# A minibinder for RlpA

The target is the probable endolytic peptidoglycan transglycosylase RlpA from a candidate division NC10 bacterium.

Target sequence: MSLGTGETGLASWYGPDFHGRRTSSGEIYDMYQLTAAHRELPLGTWIMVTNLNTGRSLELRVNDRGPFVPDRILDVSYAAGRLLGMIAPGVVPVRVVVTRLAPGDGPEPAGLSVRYTGQVGSLASEPQARSLEQSLAGSFPDVEVVRRVVGGDAYFRVRVGNFARRPEALALAERLAARGLSVVIMERDR

Starting binder: MELWQAVRLDLRKEEFEELMREFRELIEELARERGKRFSYTLVVAEFEDDDVLYIILNLYEVE

Backbone model:
């Protein structure tokens, strides 16, 4: 399965009795970690799993082998089953897509040339926005304050970064979140 | 404070509040099971060409 192409099939979730058992990777299965079992994908592979009934997608790490039942292609952890909305139905149709072969080495799809930024604030006070800007400028690239009028009111939006690719913007967002900031990643035109 | 788990999730906007309720319940279960406290930060991305929210939740073990 190559990056960006997918496999469709049935998925289920590990029952509670599996918690604490050793997986094929040598890890101990932890029902609260976001992990999955797959028959063939390399252990350590990251996948995006979409529950086709709910439309929710969740990134998981493959750390186990199985399931070995016809038509079932994936078992997910309890926590993954909760977040995908599959606990009650038990077995759902999913699409599985490999998302990480190596950081940042996939080609961008044609027509995706938008620029992204991380917005950490939208403040009515320009001095407060400039203060936040200054607090970040020593540590982060391309910090700016942008004035926007929404419903007749002016807001001063503090934005960090200017990226061509979504993974780069998400990596910055993780660094901001690690410093205790909440961030909205958006297209710069907004 | 140490990163315990990164959660990357995509969902429709109208499901956001229900998902966050489920996530907070999961954190409470985890906290009880481990005898620890957890906190999280939230990143939301949205793109004009769909009504999907792209979510990162970073879950930290606290003390």
């Amino acid at each position: 399965m190559s990056l960006g192409t997918g496999e469709t099939g049935l998925a289920s979730w590990y029952g509670p009795d599996f918690h604490g058992r050793r997986t094929s990777s040598g890890e101990i299965y932890d029902m609260y970690q976001l992990t999955a079992a797959h028959r063939e994908l390399p252990l350590g592979t990251w996948i995006m799993v979409t529950n086709l009934n709910t439309g929710r997608s969740l990134e998981l790490r493959v750390n186990d082998r199985g399931p070995f039942v016809p038509d079932r292609i994936l078992d997910v952890s309890y926590a993954a089953g909760r977040l995908l909305g599959m606990i009650a139905p038990g077995v759902v149709p999913v699409r599985v897509v490999v998302t990480r072969l190596a950081p940042g080495d996939g080609p961008e799809p044609a027509g995706l040339s938008v620029r992204y930024t991380g917005q950490v604030g939208s403040l009515a006070s320009e001095p407060q926005a400039r203060s936040l800007e200054q607090s970040l400028a020593g540590s982060f690239p391309d910090v700016e304050v942008v004035r926007r009028v929404v419903g007749g009111d002016a807001y001063f939006r503090v934005r960090v970064g200017n990226f061509a690719r979504r993974p780069e913007a998400l990596a910055l967002a993780e660094r901001l979140a690690a410093r205790g900031l909440s961030v909205v990643i958006m297209e710069r035109d907004r | 404070m140490e990163l315990w788990q990164a959660v990357r999730l995509d969902l429709r906007k109208e499901e956001f509040e229900e998902l966050m309720r489920e996530f907070r319940e999961l954190i409470e279960e985890l906290a009880r099971e481990r005898g620890k406290r957890f906190s999280y930060t939230l990143v939301v991305a949205e793109f004009e060409d769909d009504d999907v929210l792209y979510i990162i939740l970073n879950l930290y073990e606290v003390e």

Every structure here, and every gain, loss or tie in binding, is computed rather than measured.

Trial 1. L9H/L19F changes the starting binder's L9, in strand 1 against target L58, and L19, in helix 1 against target L83. As modeled, the pair appears to impair binding severely. F19 still meets L83, but H9 leaves L58 for target M48. The polar imidazole probably replaces leucine poorly at this hydrophobic site.

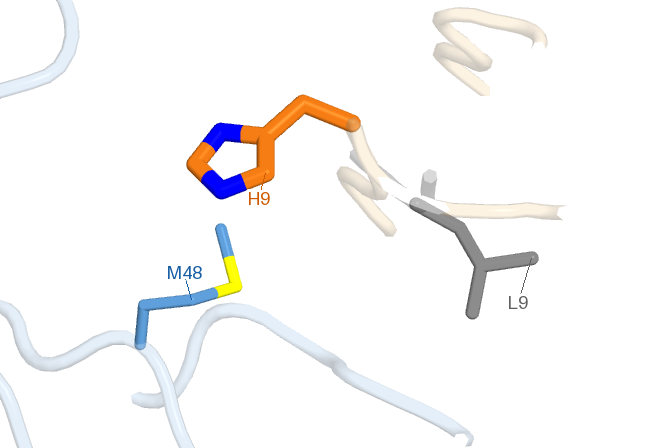
L9H near target M48, with the old binder overlaid on the new pose, the old side chain gray, the new one orange and target residues blue. The close-ups each come from a single predicted structure, whose polar contacts are dashed; the text goes by what most predictions agree on, which may be fewer bonds.

Trial 2. R8E/A45W replaces R8, which touches target M48 and forms a salt bridge with target E59, and A45, in strand 2 against target I185. With these changes, predicted binding goes down. The pose shifts: E8 pairs with target R166 but lies near the like-charged E59, W45 spreads over target V183 to I185, and binder F47 loses target Y116 and R166. Repulsion and added bulk could each contribute.

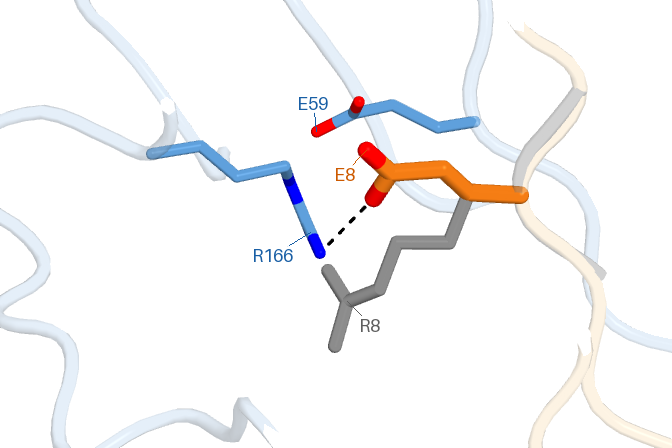
R8E with target E59 and R166, the old binder overlaid on the new pose.

Trial 3. L9F/L26M alters the contact with target L58 and a helix 1 leucine nestled among target Y32, Y78, A79, R82 and L83. The variant is predicted to underperform the parent sequence, still the starting binder. F9 reaches both L58 and L83, while M26 gives up Y78 and R82. Either a poorly fitting ring or the thinner helix contact may be responsible.

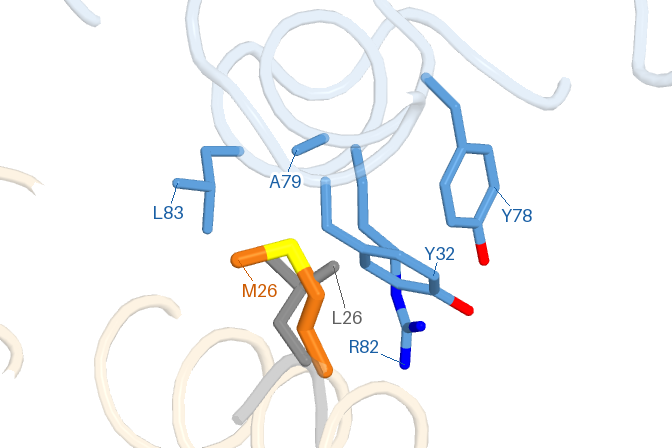
L26M among target Y32, Y78, A79, R82 and L83.

Trial 4. V7I/L26V changes V7, in strand 1 against target L34, and the same helix leucine. The computed effect on binding is neutral, and the parent sequence stays. I7 keeps L34, while V26 retains only target Y32 and R82. Unless I7 compensates, position 26 can spare contacts, which points toward L9F as the liability in trial 3.

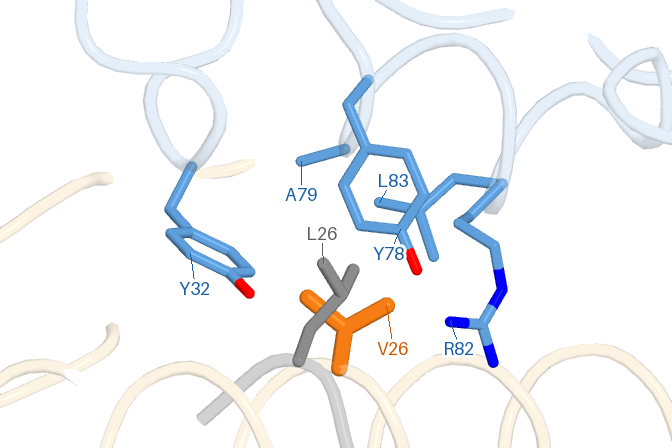
L26V among target Y32, Y78, A79, R82 and L83.

Trial 5. L30Y/F47I replaces L30, in helix 1 against target Y32, and F47, a loop residue against target Y116 and R166. It would seem that the pair leaves predicted affinity far lower. Y30 keeps Y32 and adds a hydrogen bond to target D30, but I47 makes no lasting contact. The likely cost is the aromatic ring, which suits tyrosine and arginine neighbors.

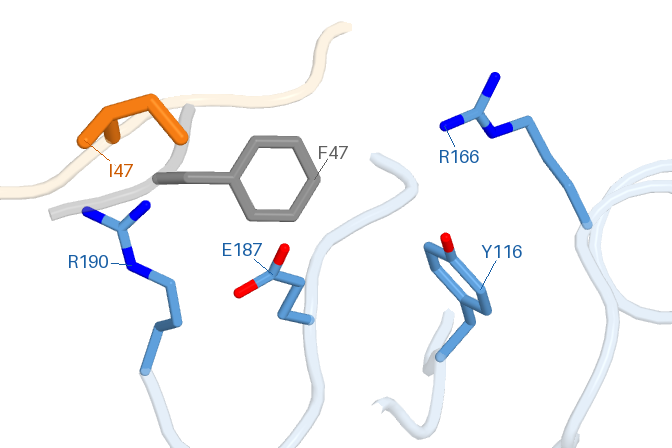
F47I with target Y116, R166, E187 and R190.

Trial 6. F23I/L30T changes helix residues that rest against target L83 and Y32, respectively. The modeled interaction is essentially unaffected, and neither change is kept. I23 only grazes L83, and T30 still meets Y32, suggesting that neither position needs a large side chain.

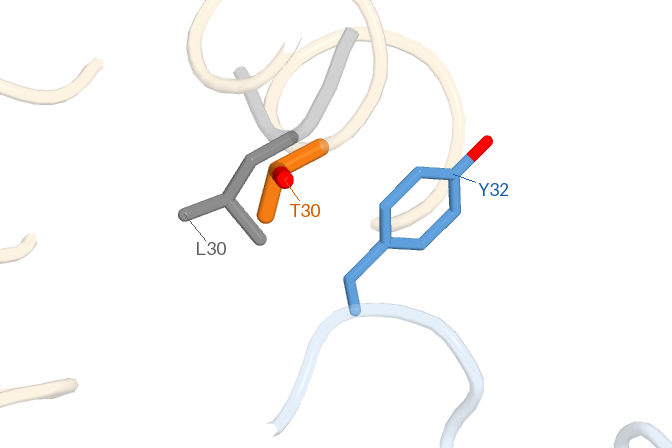
L30T beside target Y32.

Trial 7. L9V/L26F returns to the leucines facing target L58 and the patch around target Y32 and L83. In the model, this appears to impair binding severely. V9 touches target R56 instead of L58, F26 loses target Y78 and L83, and binder E25 loses its salt bridge to target R82. Valine may be too short, and the ring may displace its neighbors.

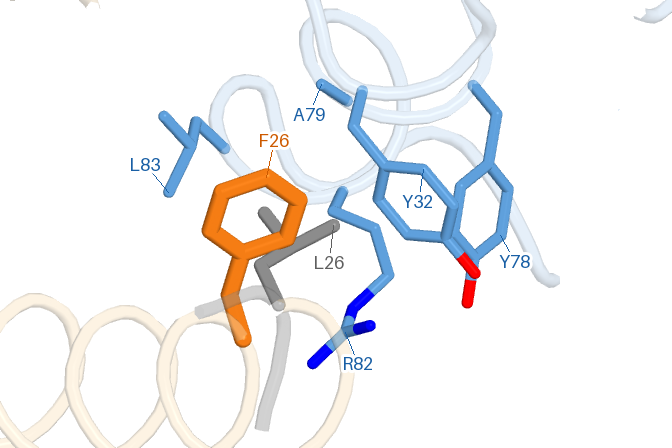
L26F among target Y32, Y78, A79, R82 and L83.

Trial 8. A6V/V52R changes A6, which brushes target L34 from strand 1, and V52, in strand 3 with no lasting target contact. Predicted binding goes up, and this variant becomes the parent sequence. V6 still only brushes L34, whereas R52 hydrogen-bonds to the backbone of target G55. Arginine's reach plausibly helps, although valine's preference for strands could too.

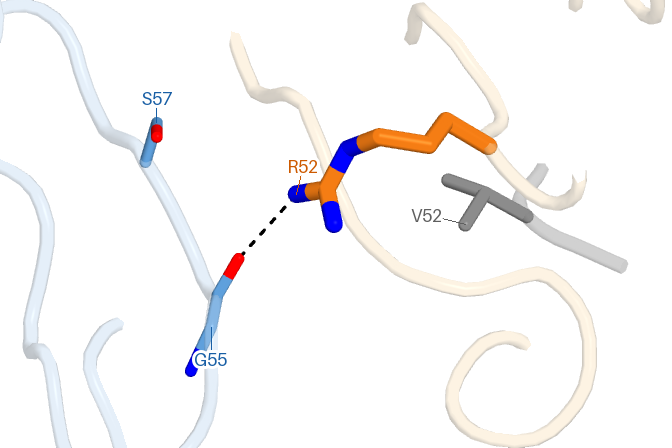
V52R near target G55 and S57.

Trial 9. E15Q/E33D alters the helix's salt bridge to target R56 and its contact with target Y32. The variant is predicted to roughly match the parent sequence and is not kept. Q15 hydrogen-bonds to the backbone of target T54, and D33 stays against Y32. Binder E18 takes over the bridge to R56, which may explain the tolerance.

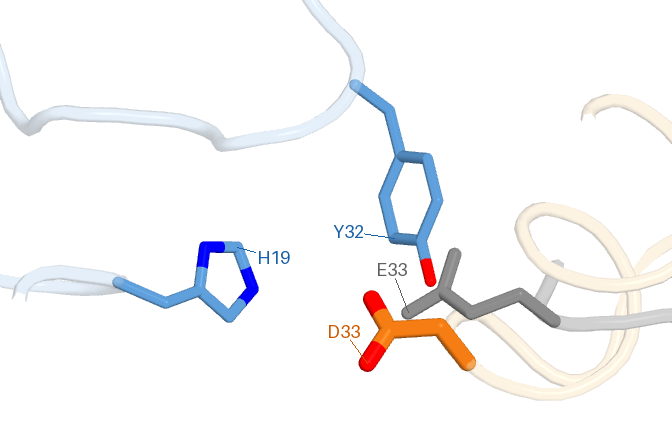
E33D near target H19 and Y32.

Trial 10. L19W/F47L replaces L19, against target L83, and F47, now against target Y116, R166 and I185. The computed verdict on binding is unfavorable. W19 adds target R56 and a hydrogen bond to the L83 backbone, but L47 disengages, as isoleucine did, and binder E22 and E25 lose their bridges to target R82. The missing ring is again a likely cause.

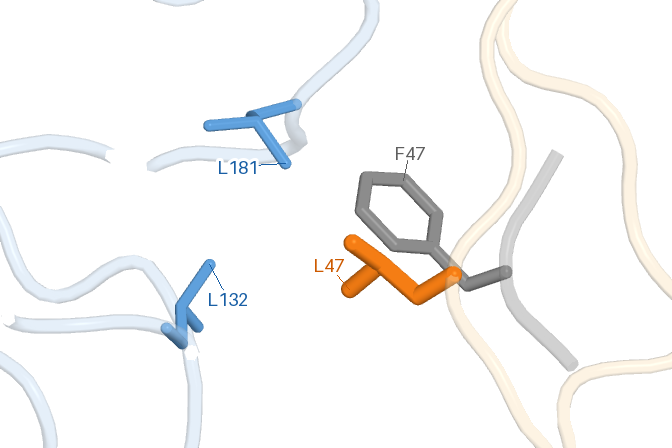
F47L with target L132 and L181, the old binder overlaid on the new pose.

Trial 11. R32K/E46D changes binder R32, a helix residue clear of the target, and E46, whose backbone pairs strand 2 with target I185. Predicted affinity seems to end up higher, and both changes enter the parent sequence. K32 remains out of contact. D46 keeps the pairing and adds a salt bridge and hydrogen bond to target R190, while binder F47 gains target M186 and E187. The shorter acid probably seats the adjoining loop better, though it is not tested alone.

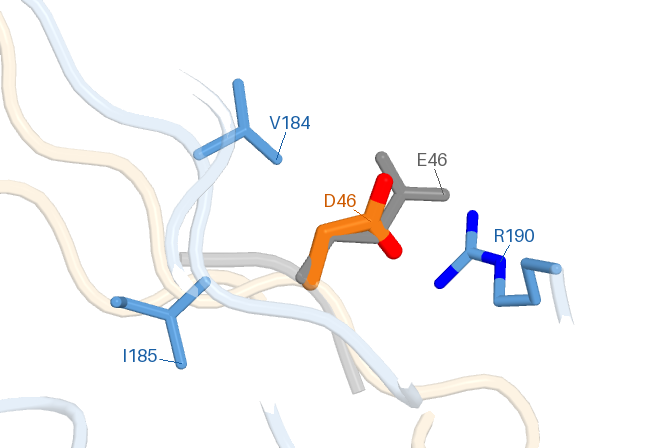
E46D with target V184, I185 and R190.

Trial 12. L9K/L11A replaces L9, against target L58, and L11, which skims target G55 and R56. The predicted interaction suffers greatly. K9 keeps L58 and hydrogen-bonds to the target L83 backbone, A11 loses contact, and binder L19 leaves L83. Placing a charge among leucines is probably costly, and trimming L11 may add to the loss.

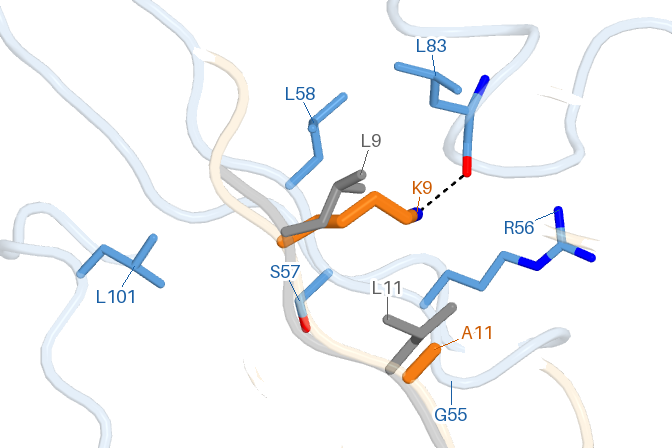
L9K/L11A with target G55, R56, S57, L58, L83 and L101.

Trial 13. D49S/Y54K changes loop residue D49, bridged to target R166 but near the like-charged target E187, and Y54, in strand 3 against target L101, P103 and L170. The modeled pair appears to impair binding. S49 hydrogen-bonds to R166 and binder D50 takes up the bridge, but K54 leaves the nonpolar patch. Losing that aromatic cover is a plausible cause.

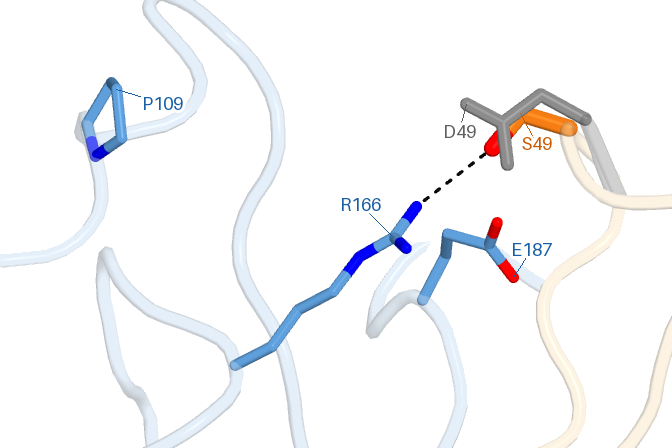
D49S with target P109, R166 and E187.

Trial 14. Q5E/D49S combines the same loop change with one at Q5, which touches target Q33 and L34 and hydrogen-bonds to the backbone at target Y32 and L34. Predicted binding goes down. E5 loses the Y32 bond, as expected without an amide donor. S49 again yields the R166 bridge to binder D50, and binder F47 loses target M186 and E187. D49S, common to both setbacks, may itself be costly.

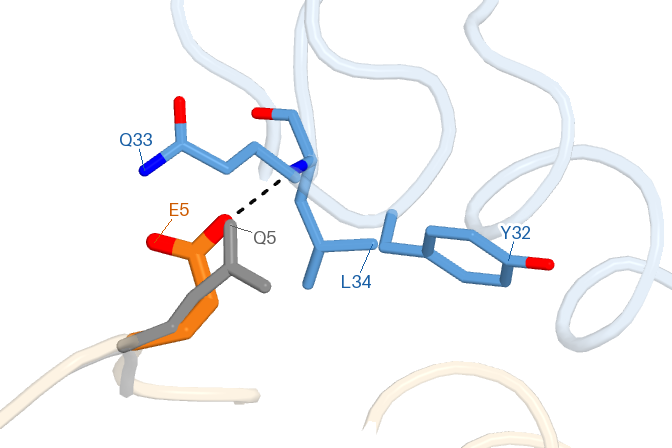
Q5E with target Y32, Q33 and L34.

Trial 15. L9M/L42K changes L9, against target L58, and L42, whose backbone bonds to target S182 and V183 from strand 2. The variant is predicted to underperform the parent sequence. M9 keeps L58 and adds target R56 and L83, while K42 loses the S182 bond. Methionine's flexibility or a weakened strand pairing may outweigh the added contacts.

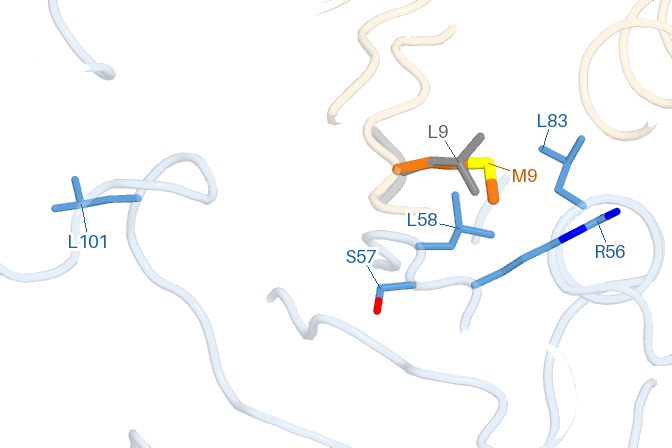
L9M with target R56, S57, L58, L83 and L101.

Trial 16. D10L/A45R replaces D10, which pairs its backbone with target S57 and touches target L101, and A45, which lightly meets target L170 and I185. The computed call on binding is unfavorable. The pose shifts, L10 keeps only the backbone pairing, R45 finds no stable partner, and binder R8 loses a salt bridge to target E174. As with tryptophan, a large residue at 45 may not fit the original pose.

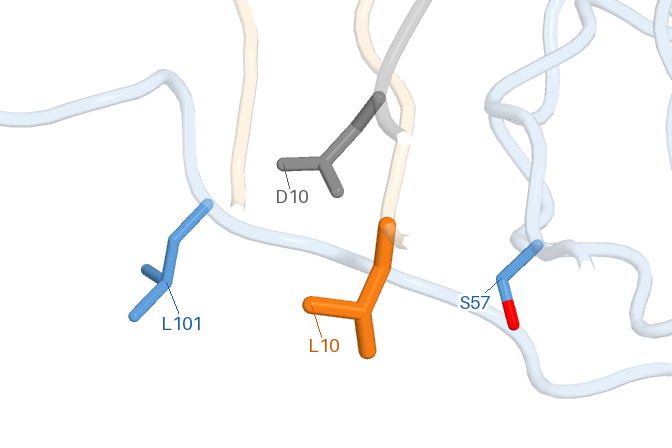
D10L with target S57 and L101.

The best design comes from trial 11 and carries A6V/R32K/E46D/V52R. It is predicted to bind far better than the starting binder, with a confidently modeled interface.

Final binder: MELWQVVRLDLRKEEFEELMREFRELIEELAKERGKRFSYTLVVADFEDDDRLYIILNLYEVE

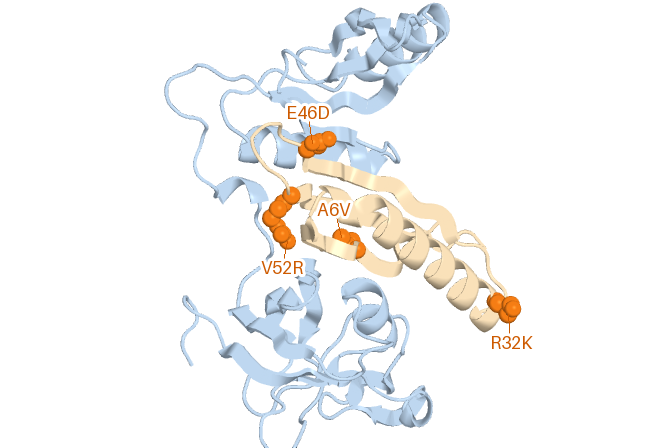
The final complex, with the target pale blue, the binder pale orange and side chains that differ from the start as orange spheres.

The predictions favor a binder that pairs backbones with the target at two sites, strand 1 with target S57 and E59 and strand 2 with target V183 and I185, while its helix covers target Y32, R82 and L83. Because every trial combines changes, the preferences at single positions remain inferences.

On the binder, they favor leucine at 9 against target L58, aromatic rings at 47 and 54, and a small residue at 45. The favored polar partners are binder Q5 for the target backbone at Y32 and L34, R8 for target E59 and E174, D46 for target R190, D49 for target R166, and R52 for the target G55 backbone. Binder positions 23, 26 and 30 tolerate smaller side chains, and 15 can give up its charge. The changes to avoid are replacing L9, exchanging F47 for an aliphatic residue, enlarging A45, reversing the charge at 8, and putting lysine at 42 or 54.